Mutations in a nanobody designed against CbiX

The target was the cobalamin biosynthesis protein CbiX, from Comamonadaceae.

Target sequence: MNPSFDSGTGVVLFAHGSRDPLWRLPIDAVAERMKATYPELPVAVAFLELTQPDLPSTIEQMMKQGLSHVRIVPMFLGVGRHAREDLPEIVHGLSEAYPQMRFELLPAMGEHPAMTSLMARIAAGHENPAIDI

Starting nanobody, numbered sequentially along the chain: EVQLLESGGGEVQPGGSLRLSCAASGFTISRNSMSWYRQAPGKQREWVSVIFSLGLTLYAESVKGRFTISRDNAKNTLYLQMSSLRAEDTAVYYCARVLGGSGRRRIDSWGQGTLVTVKP

A model of the two together, with the target as the first chain:
């Protein structure tokens, strides 16, 4: 069932961008599944570089929707040194730039044990593994 | 040795524009997060803008839409383009290198500052 979220909470799926317009399709697919499964939870996709929308413009849109708390989910398999160094500073900077908003940075998606387990099952040949999150 | 040297300050009329420069040596500016701060007389130093090593930029609310941070990797130089200047923008402006990873915006290197005066 849905995680318990306060009214006014939204989710940003935050990814690296690419000049390749197909790069975003897996990220968008997660967002669409979230909209279908959790229709009362606002979700948006934002990109760190090269692809619109960027994170500041996405936050501004969420503010216009009346949201006051944003969970930032890094859609990374691995986190390189520069991203590891920048992500905490980006979240701090967002709090300074948008002081009326609360920001929560989640660990990168690829680091979650449930994601690791799912990827392992798929790699071993289980095409539709059950998910118990 | 890390050095940061700001320039481009001066006097300007309200509504005017200035471009500040920060020449960096001892490190590669494009591989670091860089920030501008300012300090008005009698006030604490305050954050103005940041450009992260990956290129994302953020601005303090007081300067959004009026100031633009950028960098020129070939010249190893950070810029702050200021427009629609107001009296409250009068301050010494500092270039700073951000020590990443802490989430507290620690600064490991500061420039000497350049004075911007917006005439009343």
């Amino acid at each position: 069932m849905n995680p318990s979220f306060d009214s006014g909470t939204g989710v940003v799926l935050f990814a690296h961008g690419s000049r390749d317009p197909l790069w975003r399709l897996p990220i968008d697919a997660v967002a669409e599944r979230m909209k279908a499964t959790y229709p009362e939870l606002p979700v948006a996709v934002a990109f760190l570089e090269l692809t619109q929308p960027d994170l500041p413009s996405t936050i501004e849109q969420m503010m216009k929707q009346g949201l006051s708390h944003v969970r930032i989910v890094p859609m990374f398999l691995g986190v390189g040194r520069h991203a590891r160094e920048d992500l905490p500073e980006i979240v701090h900077g967002l709090s300074e730039a948008y002081p009326q908003m609360r920001f929560e940075l989640l660990p990168a998606m690829g680091e979650h044990p449930a994601m690791t387990s799912l990827m392992a099952r798929i790699a071993a040949g289980h095409e539709n593994p059950a998910i118990d999150i | 040795e890390v050095q940061l040297l700001e320039s481009g300050g001066g006097e300007v009329q309200p509504g005017g524009s200035l471009r500040l420069s920060c020449a960096a040596s001892g490190f590669t500016i494009s591989r670091n997060s860089m920030s501008w701060y300012r300090q008005a007389p009698g006030k604490q130093r305050e954050w103005v803008s940041v450009i992260f090593s990956l290129g994302l930029t953020l601005y303090a609310e007081s300067v959004k839409g009026r100031f633009t941070i950028s960098r020129d990797n070939a010249k190893n130089t950070l810029y702050l383009q200021m427009s629609s200047l107001r009296a409250e923008d009068t301050a010494v402006y500092y270039c700073a290198r951000v020590l990443g990873g802490s989430g507290r915006r620690r600064i490991d290197s500061w420039g000497q500052g350049t004075l911007v005066t917006v005439k009343p």

None of these binders was made or tested; their structures and binding effects are all predictions.

The first mutant combined Arg31Asp in CDR1 with Ser53Thr in CDR2. In the starting design, our initial reference, Arg31 grazed the target's His82, and Ser53 hydrogen-bonded to its Asp86. When both mutations were introduced, the predicted complex was tighter. Both new side chains rested against His82, while Thr53 kept the Asp86 bond and added a backbone bond there. Threonine's extra methyl may have supplied packing without sacrificing the hydroxyl, though either mutation could have been responsible. This mutant became the reference.

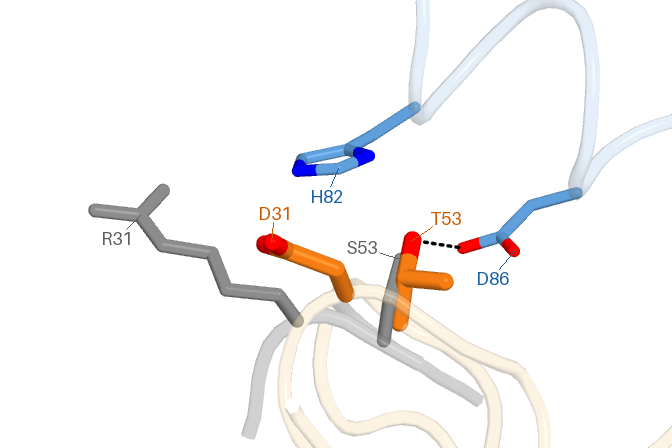
Ser53Thr and Arg31Asp beside target His82 and Asp86, with old side chains gray, new ones orange and target residues blue. Throughout, dashed lines are the polar contacts of just the one model drawn; the text counts only contacts that most of the models share.

Next came Leu58Lys with Arg105Thr. Leu58 lay against target Gly93 and Leu94, while Arg105, in CDR3, touched target Glu89 and His92 and formed a salt bridge with Glu96. Together, the mutations were predicted to make the nanobody bind far worse. No reliable arrangement of the complex emerged, but putting a charge on a hydrophobic patch and removing a salt bridge could both have hurt.

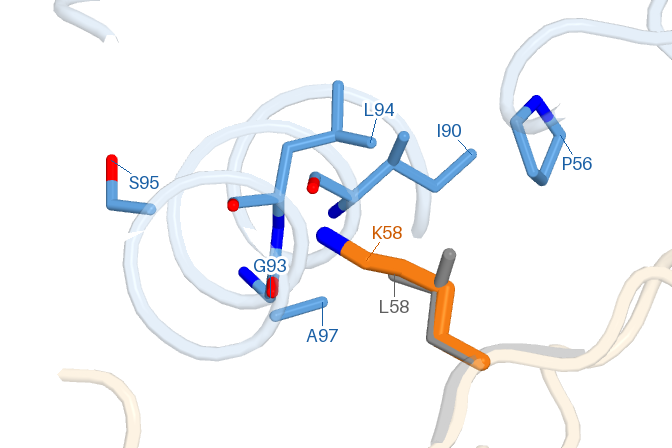
Leu58Lys, overlaid on the reference pose, near target Pro56, Gly93 and Leu94.

Ser102His replaced a CDR3 serine that bonded to target Glu89 through both backbone and side chain. This variant was a weaker predicted binder than the reference. Only the backbone bond survived, suggesting that the small hydroxyl suited the carboxylate better than a bulky ring did.

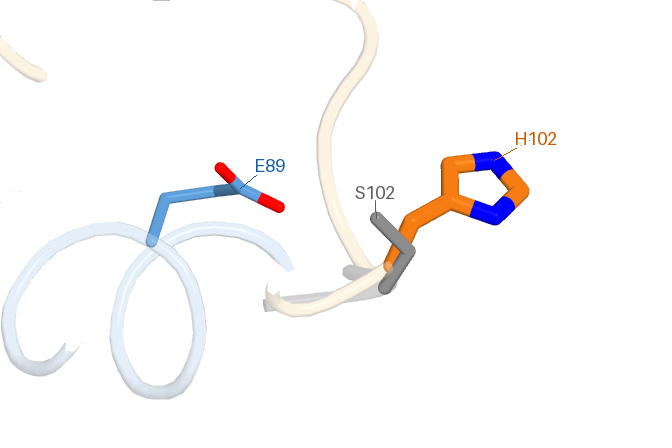
Ser102His beside target Glu89.

Another mutant carried Tyr59Trp, Gly100Asn and Gly103Ser. Tyr59 brushed target Ala97, Gly100 brushed target Glu85 and Glu89, and the Gly103 backbone bonded to target Glu89 and His92. Against this mutant, the reference was expected to be the better binder by far. The mutant could not be placed with confidence, so no contacts explained the loss.

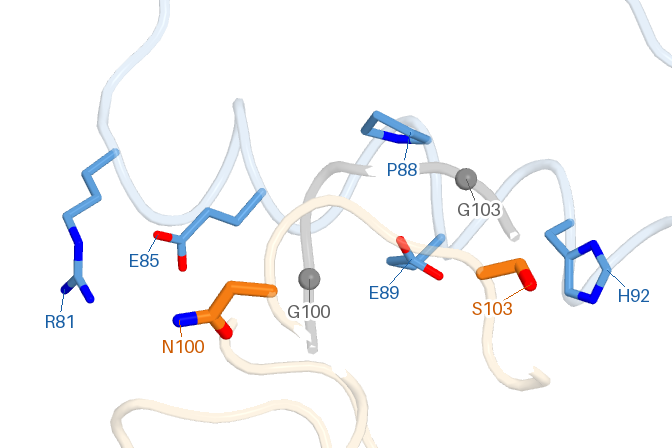
Gly103Ser and Gly100Asn, overlaid on the reference pose, near target Glu85, Glu89 and His92.

Gly103Met, on its own, changed that same glycine bonded to target Glu89 and His92. The consequence was that predicted binding worsened. Methionine reached target Pro88 and Val91, but the glycine's backbone bonds vanished, as did those from the binder's Ser102 to Glu89. The new packing apparently did not repay the disturbance to the loop.

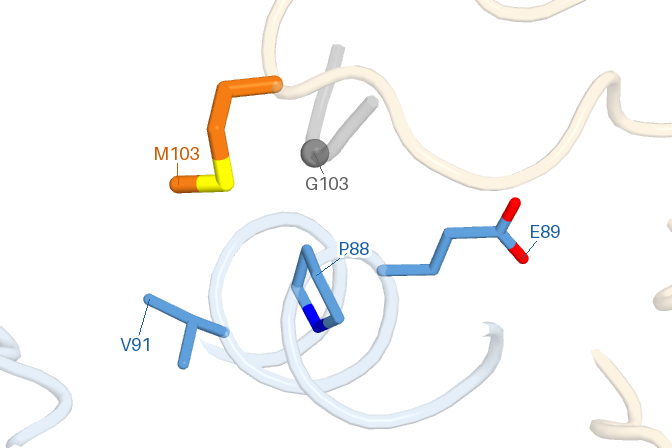
Gly103Met among target Pro88, Glu89 and Val91.

Phe52Thr removed a CDR2 ring that sat against target Asp86, Glu89 and Ile90. By prediction, it made the nanobody a tighter binder than the reference. Thr52 hydrogen-bonded to Asp86, and the binder's Ser33 and Val50 now met Glu89, although some contacts elsewhere were lost. The smaller, polar side chain may have let its neighbours settle closer. The mutation was carried forward.

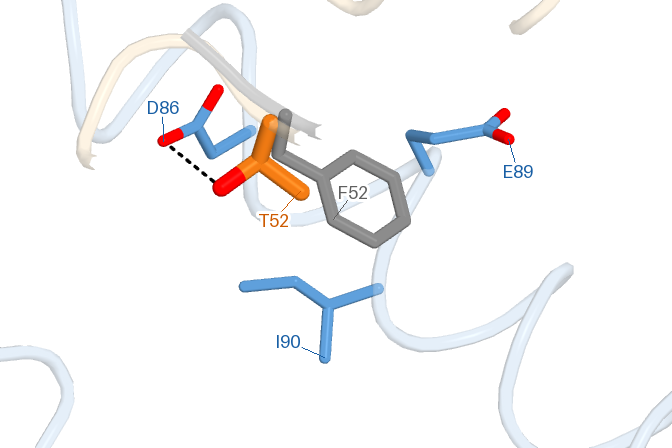
Phe52Thr beside target Asp86, Glu89 and Ile90.

Tyr59Phe was then paired with Gly101Met. Tyr59 only skimmed target Ala97, whereas the Gly101 backbone bonded to target Glu85. With the pair introduced, the modelled complex was weaker. Phe59 stayed peripheral, Met101 found no lasting contact, and the binder's Thr53 lost its bonds to target His82. Losing the glycine seemed the likelier cause, but it was not examined alone.

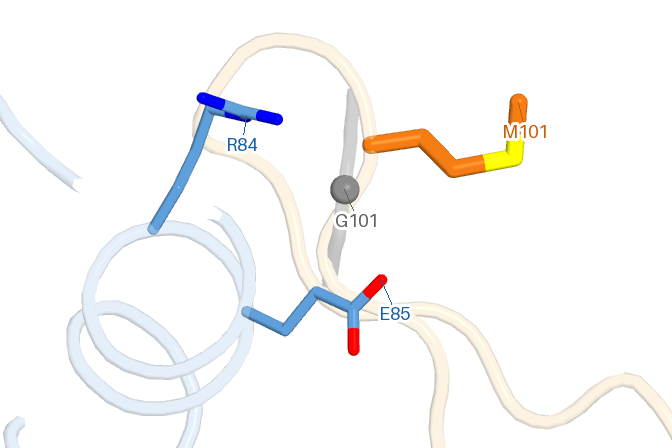
Gly101Met near target Arg84 and Glu85.

Asn32Arg, Thr53Gln and Gly100Val came together. Asn32 lightly touched target Glu85, the Gly100 backbone bonded to it, and Thr53 bonded to target His82 and Asp86. These mutations were computed to make the nanobody bind far worse. There was no dependable structure to inspect, though three larger side chains may have crowded this stretch of helix.

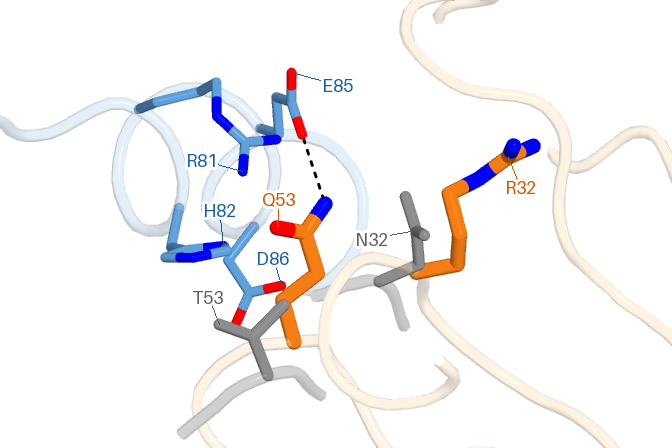
Thr53Gln and Asn32Arg near target Arg81, His82, Glu85 and Asp86.

The next mutant combined Ile29Phe, Ser33Ile and Thr52Phe. Ile29 had no regular contact with the target, Ser33 touched target Glu89, and Thr52 bonded to target Asp86. This variant was a stronger predicted binder than the reference, and replaced it. Phe29 stayed off the interface, Ile33 leaned on Glu89, and the restored Phe52 covered target Asp86, Glu89 and Ile90. Since threonine had earlier beaten phenylalanine at position 52, the ring's value may have depended on its surroundings, perhaps on Ile33. Alternatively, the other mutations simply outweighed its cost.

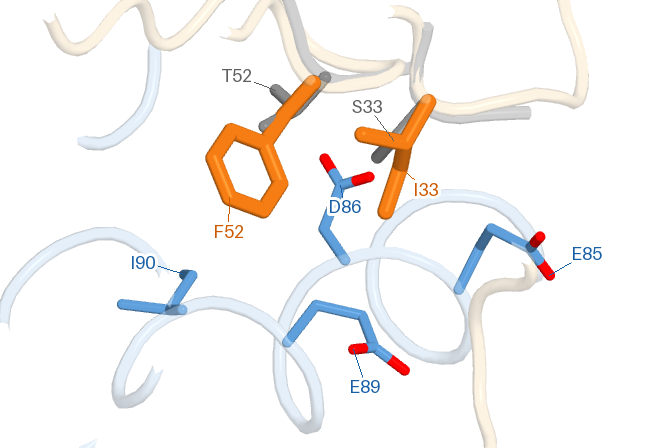
Thr52Phe and Ser33Ile beside target Glu85, Asp86, Glu89 and Ile90.

Ile33Asn, Gly100Asn and Gly103Lys followed. All three old residues met target Glu89: Ile33 by packing, Gly100 faintly, and Gly103 through its backbone. With these mutations made, the reference remained much the better binder in the prediction. Asn33 bonded to target Asp86 instead, Asn100 only grazed target Glu85, and Lys103 kept just the backbone bond to target His92. A poorer fit around Glu89 was a plausible shared cause.

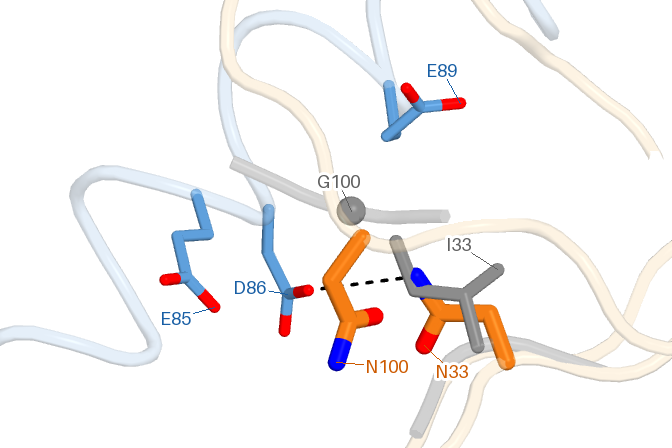
Ile33Asn and Gly100Asn near target Glu85, Asp86 and Glu89.

Gly103Asp put an acid where the glycine backbone bonded to target Glu89 and His92. Here, computed binding worsened. Asp103 scarcely reached His92, and the binder's Ser102 and Arg105 lost their backbone bonds to Glu89, although Arg105 gained a salt bridge to it. Charge repulsion may have contributed, but neutral methionine had also done worse, which pointed to a need for glycine's small size or flexibility.

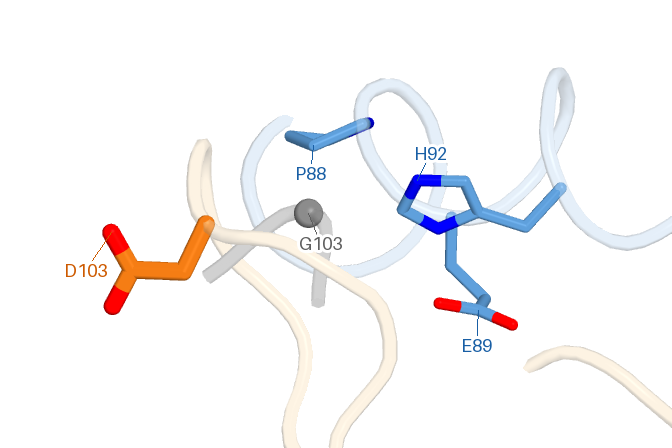
Gly103Asp near target Pro88, Glu89 and His92.

Leu56Phe enlarged a CDR2 side chain nestled against target Leu55, Pro56 and Ile90. It was predicted to make the nanobody a looser binder than the reference. The ring kept those partners and added target Leu48, but the binder's Leu58 lost touch with target Pro56 and Ala97, and its Thr53 lost the bond to target His82. The extra bulk probably displaced its neighbours.

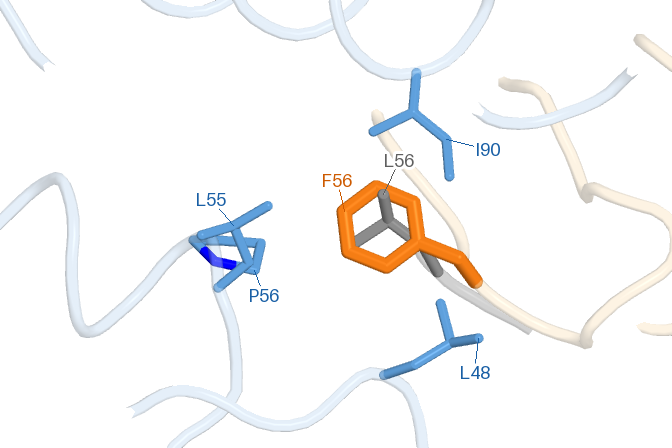
Leu56Phe among target Leu48, Leu55, Pro56 and Ile90.

Thr53Asn was combined with Gly101His and Gly103Met. Thr53 bonded to target His82 and Asp86, while the glycine backbones held target Glu85, Glu89 and His92. When all three were introduced, the predicted complex was far weaker. Asn53 still bonded to Asp86 and reached Glu85, but neither His101 nor Met103 kept a stable contact. With neighbouring backbone bonds to Glu89 also gone, the damage appeared to lie mainly in CDR3.

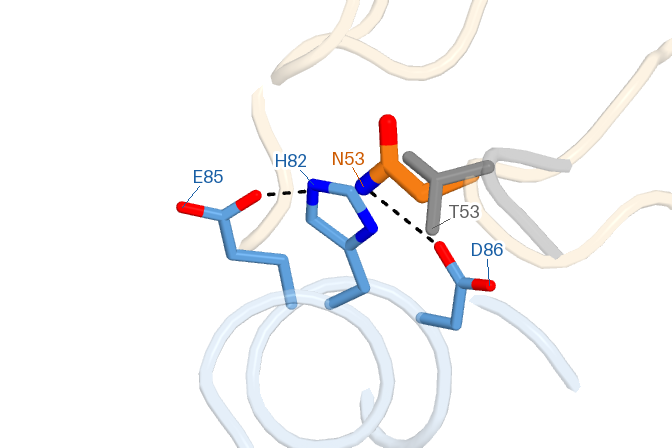
Thr53Asn beside target His82, Glu85 and Asp86.

Ser30Asp, Tyr59Pro and Gly100Asn changed residues with only glancing contacts: Ser30 with target His82, Tyr59 with target Ala97, and Gly100 with target Glu85 and Glu89. The set made the nanobody bind far worse in the model. Asn100 gained a bond to Glu85, but the binder's Gly101 lost its own, and its Trp47 and Thr53 also lost contacts. Proline may have distorted the strand, or asparagine the loop; their effects could not be separated.

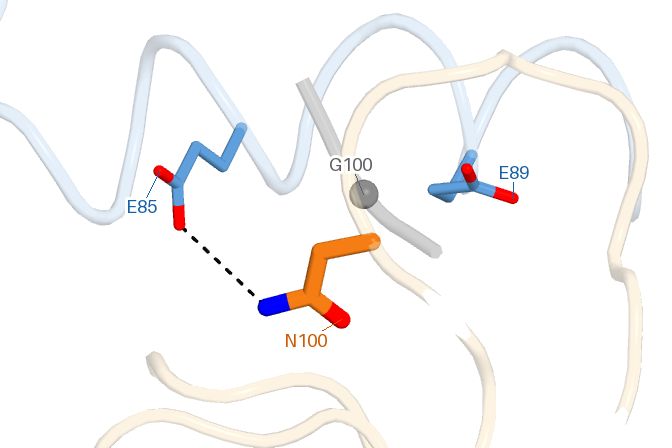
Gly100Asn beside target Glu85 and Glu89.

Leu54Ser came with Gly103Glu. Leu54 fitted against target Leu48, His82 and Ala83, with a backbone bond to Asp86, and Gly103 bonded to target Glu89 and His92. This variant was a far weaker predicted binder than the reference. Ser54 retained only Leu48, Glu103 made no persistent contact, and the binder's Thr53 came away from His82. Both loops had probably loosened.

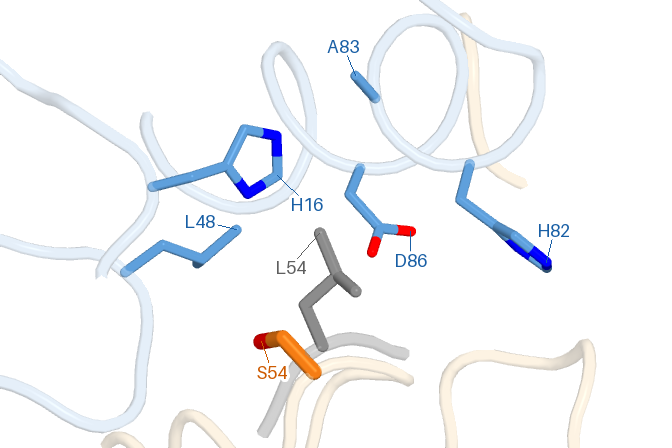
Leu54Ser among target His16, Leu48, His82, Ala83 and Asp86.

The best design overall therefore carried Ile29Phe, Arg31Asp, Ser33Ile and Ser53Thr, with position 52 back at phenylalanine. It was predicted to bind far better than the start, with moderate confidence in its modelled interface.

Final sequence: EVQLLESGGGEVQPGGSLRLSCAASGFTFSDNIMSWYRQAPGKQREWVSVIFTLGLTLYAESVKGRFTISRDNAKNTLYLQMSSLRAEDTAVYYCARVLGGSGRRRIDSWGQGTLVTVKP

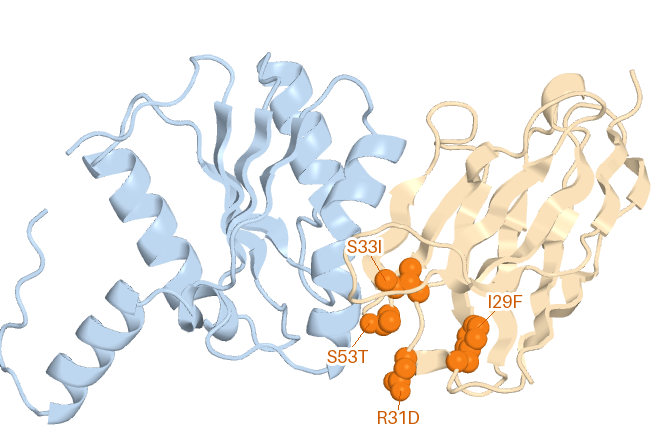
The whole final complex, with the target pale blue, the binder pale orange and side chains that differ from the start as orange spheres.

So what did this target want from a binder? Around target Arg81, His82 and Asp86, the predictions favored compact polar side chains, introduced as a pair: Asp31, which ended up in a salt bridge with Arg81, and the hydrogen-bonding Thr53. Against target Glu89 and Ile90, they favored nonpolar packing from Ile33 and Phe52, although Thr52 did better alongside Ser33. The binder's leucines at 54, 56 and 58 covered the hydrophobic surface, while its framework residues Trp47 and Lys64 met target Glu96 through Tyr98.

In CDR3, the predictions favored a backbone lying close along target Glu85, Glu89 and His92, with glycines at 100, 101 and 103, a small serine at 102, and Arg105 paired with target Glu96. The clearest things to avoid were a side chain at binder position 103 and a bulky ring at 56 or 102. Replacing Gly100, Gly101 or Arg105, putting polar residues at 54 or 58, and placing proline at 59 also looked unfavorable, though only on the evidence of combined mutations.